# Side-chain replacements in a minibinder against a Niastella DUF5666 protein

The starting design was a 67-residue minibinder that laid two helices across the strands of its target, a DUF5666 domain-containing protein from Niastella (possibly one domain of it).

Target sequence: MAKSAKKAKPKPKPSIKTKGETVKPQALTASSLVATEAPHSQQVNIAFTFTGGLGQATAVLFRRGVLINMQSVSNSGNINFSNVQTGDVVAVNGVCAGKAVVAINTDTVPDSPEEFTAGLIIASYLIK

Starting design: NKKSFKRIFEFIKEKFEKFIKEKKASDEEKEIFFDLLEPIIKVWAKFFGISEEEVEKAIEELKKAVN

Backbone model:
Amino acid sequence: MAKSAKKAKPKPKPSIKTKGETVKPQALTASSLVATEAPHSQQVNIAFTFTGGLGQATAVLFRRGVLINMQSVSNSGNINFSNVQTGDVVAVNGVCAGKAVVAINTDTVPDSPEEFTAGLIIASYLIK
Amino acid sequence: NKKSFKRIFEFIKEKFEKFIKEKKASDEEKEIFFDLLEPIIKVWAKFFGISEEEVEKAIEELKKAVN
């Protein structure tokens, strides 16, 4: 079972007890042996759509609790982070006078898009 | 940690000042947005374990910078 993060944490799946499985070690060993420390260049786009009024938002990229990068948009726009890794967290916050939709181009927990209509945008997305 | 909170706070303050000025937010929009900044700062402060005293100072600083 995956451990929960601290406060703004996505919903992890249960940790596994691997047994009932007949997967053989050699099927997994090849993957382990070729695991080199190559940077994974995943590009993550966070699209903000504001309708019915002005909006402003900030996205902050965390890796293992460390602040890596941050960017903002004024009204509708996109934030792009390069060199994003599985397990990174994109935390978003902002304000909107109307409706806001946050959409991320990769698999996340929780899923996107997410809609905000109460004027306040606060969410965290775990990058799968 | 307090360094990460400070970096995020300063970034939000700077970008919000630019947003308000450049988009010519109405007086009503400004008031709504100022009221919404406080919970945003408090969420970050709670995440990083920032004291309530320090949070109050940050909010005061933000109000002065945007007005």

From the binder's first helix, Phe11 covered target Thr58, Met70, Gln71 and Ser72, while Phe19 lay against target Leu54, Gly55, Gln56 and Ser74. From the second, Phe33, Leu36 and Ile40 followed the target's Asn93 to Ala97 stretch and nearby Leu120, and Trp44, Phe47 and Phe48 gathered around target Phe62.

All structures were computed, and every effect on binding reflects a model's judgment of the interface rather than a measurement. Each mutant was made from, and compared with, the best design so far, called the incumbent. Replacements always refer to binder residues.

## Phe11 to Val and Ile40 to Val

The predicted binding outlook for Phe11 to Val with Ile40 to Val was strongly negative. The mutant could not be placed reliably on the target. Phe11 had spanned neighboring target strands, and Ile40 had rested against target Asn93, Gly94 and Leu120. Shortening a side chain on each helix plausibly left both patches underfilled.

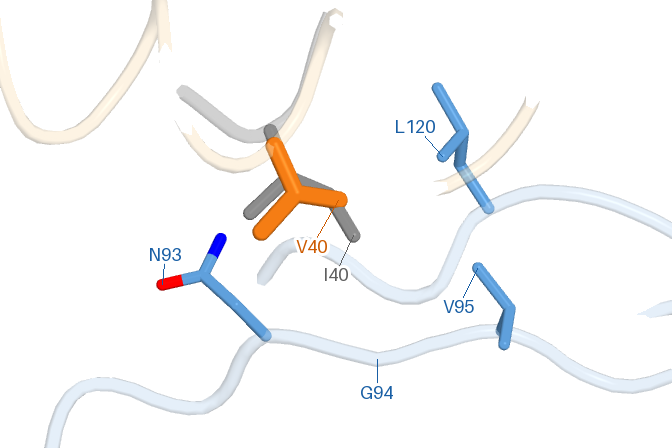
Ile40 to Val near target Asn93, Gly94, Val95 and Leu120, with the old side chain gray, the new one orange and target residues blue. Each close-up shows one of several predicted models, with close polar atoms joined by dashes; the text follows the consensus of the predictions, so the two can differ.

## Glu29 to Asn and Val43 to Leu

When Glu29 to Asn and Val43 to Leu entered the incumbent, predicted binding declined sharply. Asn29 only grazed target Leu54, which the longer glutamate had leaned against. Leu43 kept valine's contact with target Ile122, and binder Trp44 gained one with target Asn93. These modest shifts did not explain so large a drop.

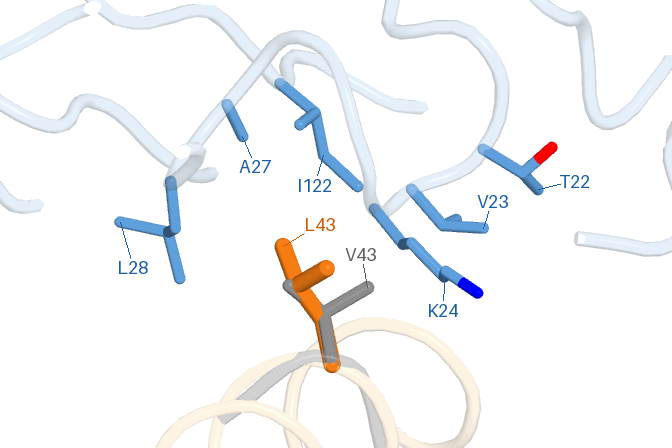
Val43 to Leu near target Thr22, Val23, Lys24, Ala27, Leu28 and Ile122, with the old binder laid onto the new pose.

## Phe11 to Lys and Ala25 to Met

Versus the incumbent, Phe11 to Lys with Ala25 to Met was predicted to bind far worse. No dependable pose emerged. Ala25, in the binder's loop, had only brushed target Leu54, so the likelier cause was exchanging the broad Phe11 ring beside target Met70 for a flexible, charged chain.

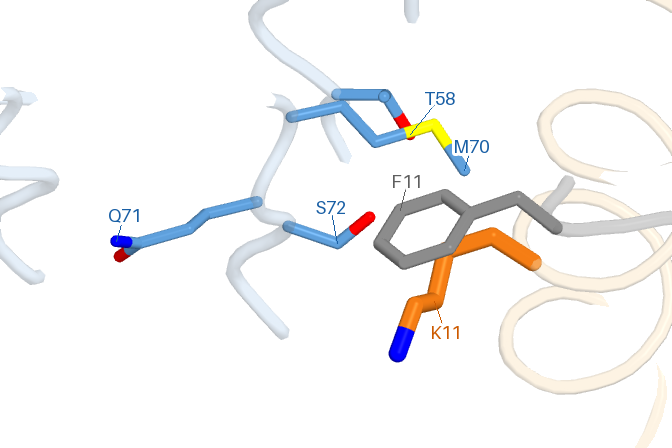
Phe11 to Lys near target Thr58, Met70, Gln71 and Ser72.

## Phe11 to Met and Phe48 to Gly

For Phe11 to Met with Phe48 to Gly, the computed outlook was very poor. The binding mode became uncertain. Methionine kept position 11 hydrophobic but lacked a flat face for the target's strands. Glycine removed the ring that had met target Phe62 and may also have loosened the second helix.

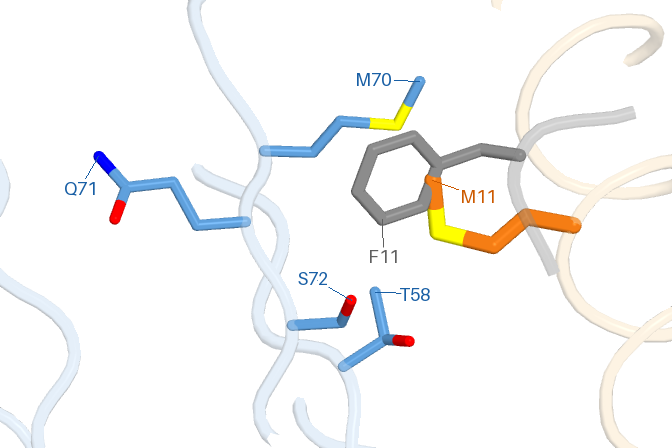
Phe11 to Met near target Thr58, Met70, Gln71 and Ser72.

## Arg7 to Val and Lys15 to Ser

With Arg7 to Val and Lys15 to Ser introduced, predicted binding held about steady. Val7 met target Leu67 as arginine had, and Ser15 hydrogen-bonded to target Ser72, where lysine had simply made contact. Neither positive charge appeared essential, but the incumbent was retained.

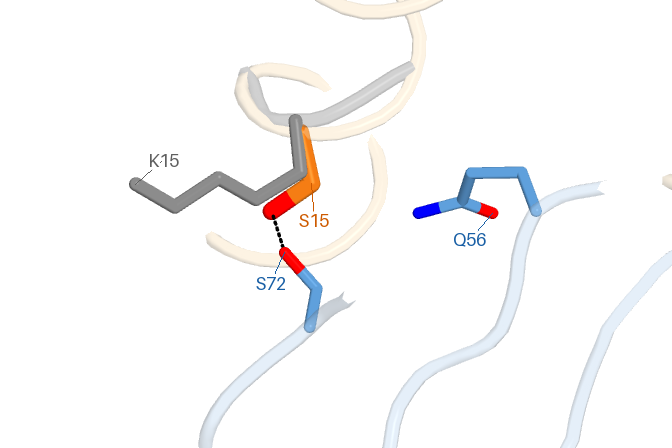
Lys15 to Ser near target Gln56 and Ser72, with the old binder laid onto the new pose.

## Leu37 to Asn and Val43 to His

Relative to the incumbent, Leu37 to Asn with Val43 to His was expected to bind much worse. Neither residue at position 37 touched the target consistently, His43 still met target Ile122, and binder Ile8 gained target Leu67. The contacts gave no clear cause, although both replacements made hydrophobic helix positions more polar.

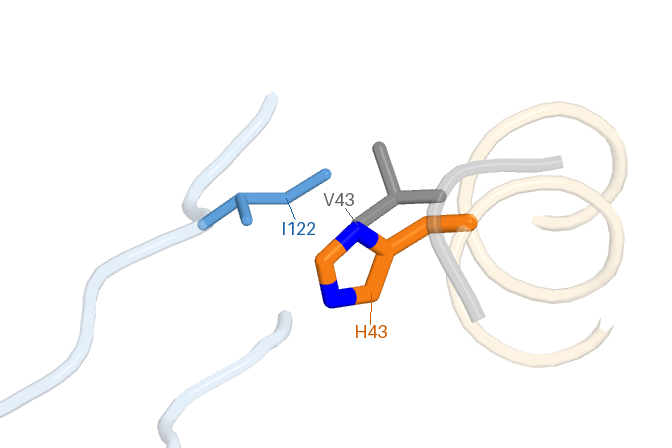
Val43 to His near target Ile122.

## Phe11 to Val and Phe48 to Ile

The modelled outlook for Phe11 to Val with Phe48 to Ile was strongly unfavorable. No trustworthy pose remained. Compact branched side chains probably could not reproduce the rings' coverage of target Met70 and Phe62, respectively. Every Phe11 replacement had now accompanied a lost pose, though none was tested alone.

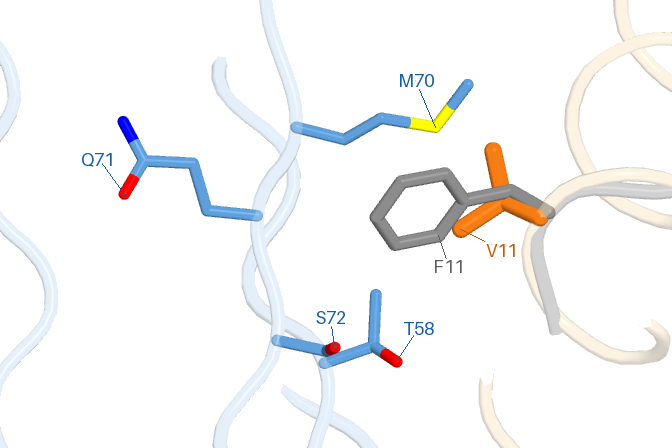
Phe11 to Val near target Thr58, Met70, Gln71 and Ser72, with the mutant laid onto the earlier design's pose.

## Phe33 to Tyr and Trp44 to Glu

Introducing Phe33 to Tyr and Trp44 to Glu caused a steep decline in predicted binding. The mutant's placement was unresolved. Trp44 had covered target Val60, Phe62 and Ala91, a nonpolar patch that offered a carboxylate no compensation for losing water. Tyrosine added a hydroxyl where Phe33 had met target Leu54, Val95, Cys96 and Ala97.

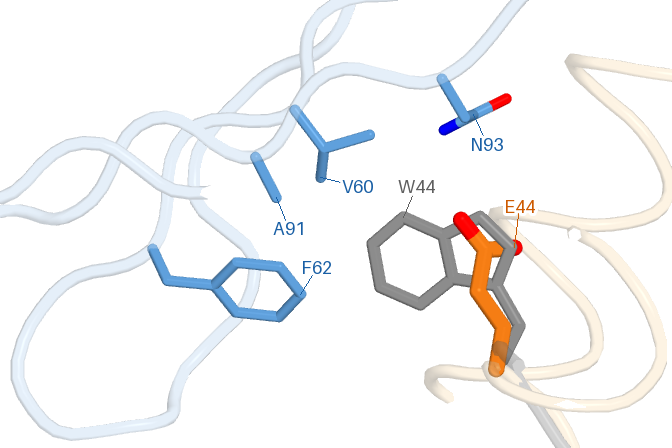
Trp44 to Glu near target Val60, Phe62, Ala91 and Asn93, with the mutant laid onto the earlier design's pose.

## Phe16 to Ile and Trp44 to Asp

Against the incumbent, Phe16 to Ile with Trp44 to Asp was predicted to bind far worse. Again no reliable complex formed. Phe16 had only skimmed target Gln56 and Val95, so suspicion fell mainly on aspartate, which was shorter than glutamate and similarly ill suited to the patch around target Phe62.

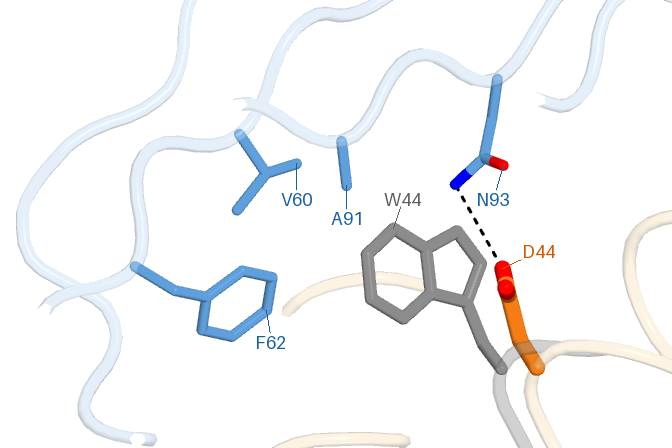
Trp44 to Asp near target Val60, Phe62, Ala91 and Asn93.

## Phe33 to Tyr and Leu36 to Trp

The predicted outlook for Phe33 to Tyr with Leu36 to Trp was markedly negative. The pose became indeterminate. Leu36 had lain against target Val95, Gly119 and Leu120, one helical turn from Phe33. Enlarging both side chains may have crowded the surface they shared at target Val95.

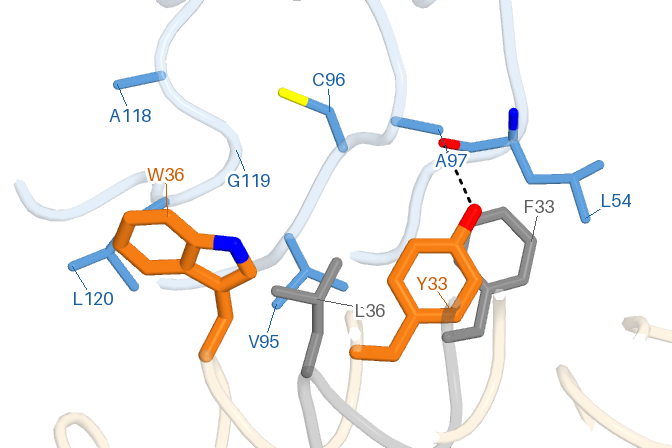
Leu36 to Trp and Phe33 to Tyr near target Leu54, Val95, Cys96, Ala97, Ala118, Gly119 and Leu120.

## Ile12 to Ala and Ile40 to Val

When Ile12 to Ala and Ile40 to Val were introduced, computed binding fell sharply. No convincing pose was found. Ile12 had made only glancing contact with target Thr58 and Asn93, but may have supported the binder's own core. Valine at position 40 again offered less bulk over target Gly94, which has no side chain to fill a gap.

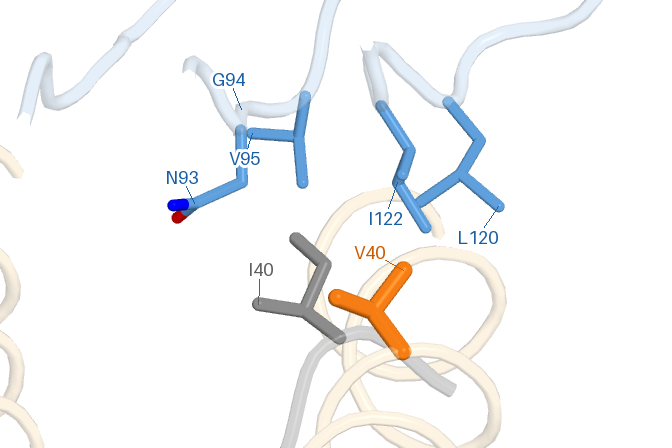
Ile40 to Val near target Asn93, Gly94, Val95, Leu120 and Ile122, with the mutant laid onto the earlier design's pose.

## Lys15 to Tyr and Phe16 to Trp

Versus the incumbent, Lys15 to Tyr with Phe16 to Trp was expected to bind far worse. The mutant had no settled position on the target. Lysine and serine had both been accommodated beside target Ser72, so the adjacent bulky rings may have held the first helix off the strands.

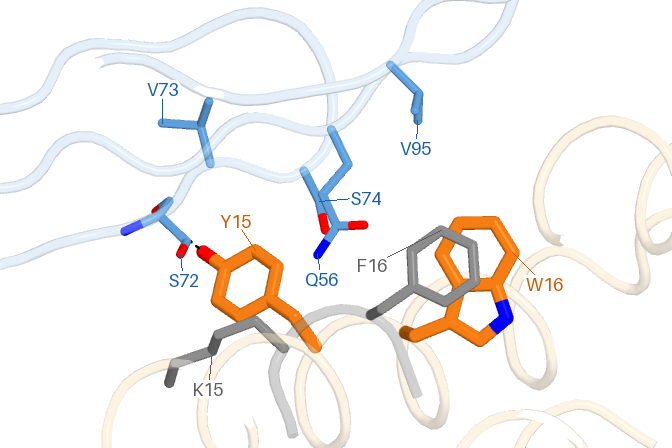
Lys15 to Tyr and Phe16 to Trp near target Gln56, Ser72, Val73, Ser74 and Val95.

## Phe19 to Tyr and Pro39 to Gly

For Phe19 to Tyr with Pro39 to Gly, the predicted outlook was very unfavorable. Tyr19 hydrogen-bonded to target Asn75 and the Gly55 backbone but gave up target Leu54, while Gly39 lost proline's contact with target Leu120. Binder Phe33 also left target Cys96 and Ala97. The new hydrogen bonds, and gains at binder Ile8 and Trp44, apparently did not repay the lost packing.

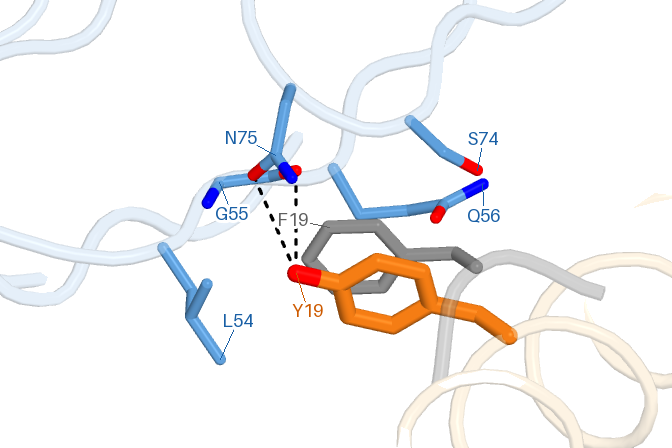
Phe19 to Tyr near target Leu54, Gly55, Gln56, Ser74 and Asn75.

## Ser4 to Tyr and Lys46 to Arg

When Ser4 to Tyr and Lys46 to Arg entered the incumbent, predicted binding improved. Serine had scarcely reached target Leu67, whereas Tyr4 lay against both Val66 and Leu67. Binder Ile8 also engaged target Leu67, though binder Phe47 left target Phe62. Position 46 made no lasting target contact before or after, so the added hydrophobic coverage was the likelier cause. This mutant became the incumbent.

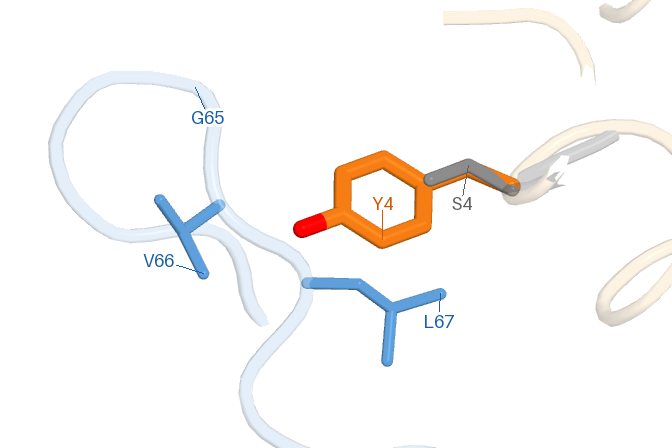
Ser4 to Tyr near target Gly65, Val66 and Leu67.

## Tyr4 to Trp and Ala25 to Leu

Compared with the new incumbent, Tyr4 to Trp with Ala25 to Leu was predicted to bind much worse. Trp4 kept target Leu67 but lost Val66, suggesting that the larger ring fitted less well. Leu25, like alanine, only brushed target Leu54. Nearby, binder Lys23 lost target Asn75 and binder Glu29 lost target Leu54.

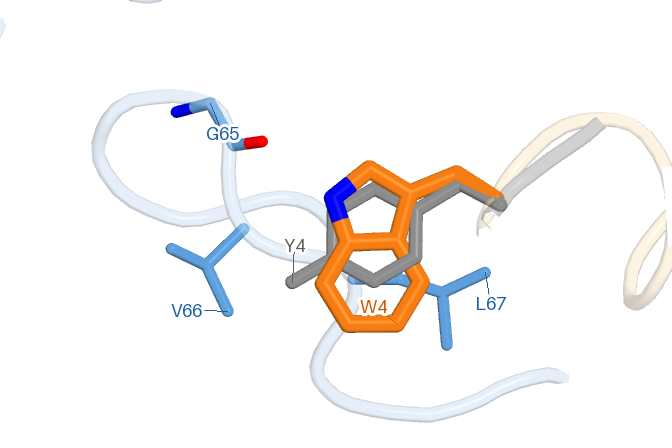
Tyr4 to Trp near target Gly65, Val66 and Leu67, with the old binder laid onto the new pose.

## Arg7 to Met and Leu36 to Gly

The computed outlook for Arg7 to Met with Leu36 to Gly was positive. Arg7 had by now only grazed target Leu67 and Met70, and Met7 grazed just Met70. Gly36 kept only faint contact with target Val95 and Leu120. Binder Lys23 and Glu29 lost the same contacts as in the preceding mutant, so those were probably dispensable.

The contacts did not explain the gain. Less bulk at position 36 may have let the helix settle, consistent with the earlier tryptophan result, but neither replacement was isolated. Both were carried forward.

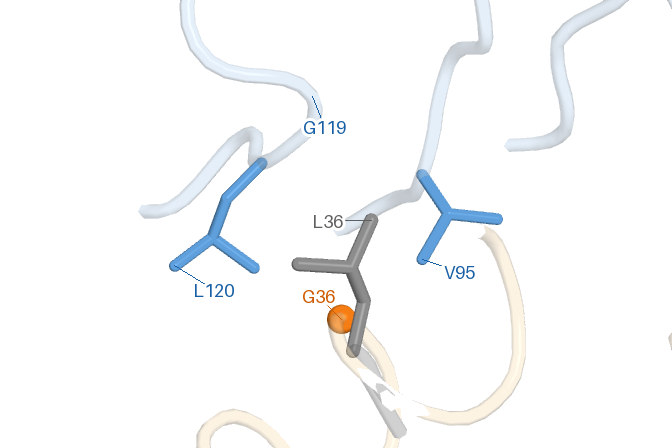
Leu36 to Gly near target Val95, Gly119 and Leu120.

## Leu37 to His and Trp44 to Tyr

With Leu37 to His and Trp44 to Tyr introduced, predicted binding declined steeply. Leu37 met target Val95 in this incumbent, as did His37. Tyr44 hydrogen-bonded to target Asn93 but abandoned Val60, Phe62 and Ala91. Binder Phe33 traded target Cys96 and Ala97 for Gly55, binder Ile8 reached target Phe62, and the binder's Lys15 formed a backbone hydrogen bond with target Gln56. This rearrangement seemingly could not replace tryptophan's nonpolar coverage.

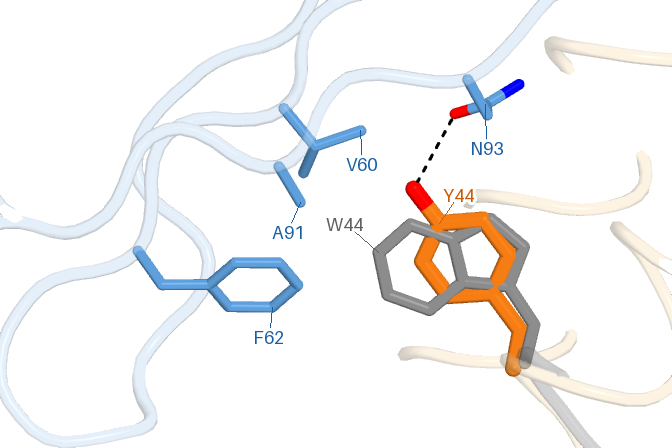
Trp44 to Tyr near target Val60, Phe62, Ala91 and Asn93.

## Ile20 to Val and Leu37 to His

Versus the incumbent, Ile20 to Val with Leu37 to His was predicted to bind far worse. No reliable pose was obtained. Ile20 had lacked persistent target contact, so trimming it may have disturbed the binder's own packing. Histidine again put a polar ring where leucine had met target Val95.

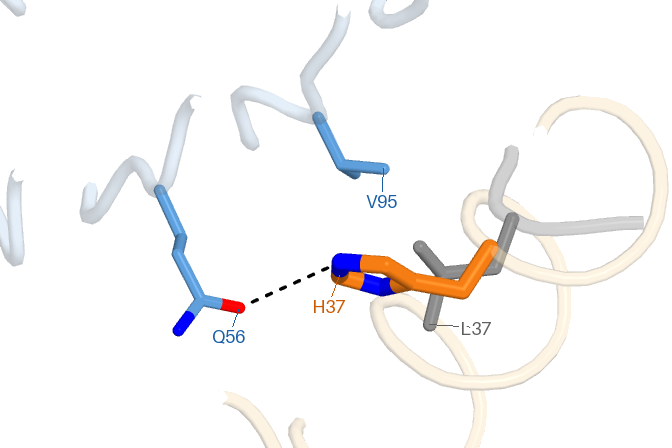
Leu37 to His near target Gln56 and Val95.

## The final design and the target's preferences

The best design carried Ser4 to Tyr, Arg7 to Met, Leu36 to Gly and Lys46 to Arg. It had a confidently modelled interface and was predicted to bind better than the starting design.

Final design: NKKYFKMIFEFIKEKFEKFIKEKKASDEEKEIFFDGLEPIIKVWARFFGISEEEVEKAIEELKKAVN

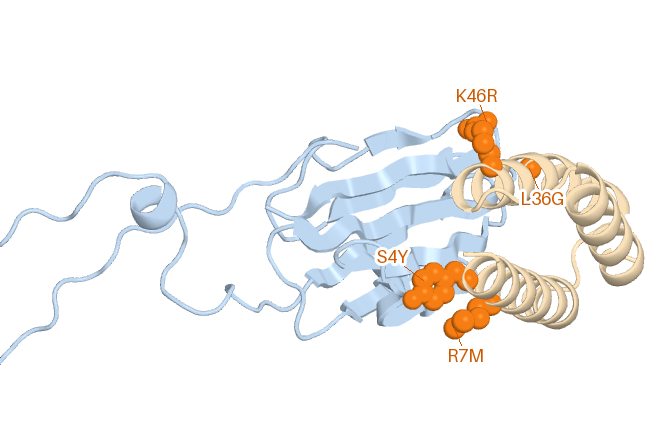
The whole final complex, with the target pale blue, the binder pale orange and side chains that differ from the start as orange spheres.

Because replacements came in pairs, preferences at single positions remained inferences. On the binder's first helix, the predictions favored Tyr4 and Ile8 at the target's Val66 and Leu67 edge, Phe11 over target Thr58 and Met70 to Ser72, and Phe19 beside target Leu54. On the second, they favored Phe33 over target Val95 to Ala97, hydrophobic Leu37 at target Val95, Pro39 and Ile40 at target Leu120, Trp44 across target Val60, Phe62 and Ala91, and Phe48 against target Phe62. Binder position 7 tolerated uncharged chains, and positions 15 and 36 tolerated small ones.

The predictions disfavored shrinking the central hydrophobic side chains, placing charge at binder positions 11 or 44, making position 37 polar, and adding bulk at positions 15, 16, 36 or 43. Above all, they favored closely fitted nonpolar coverage of the target's strands over hydrogen bonds gained at its expense.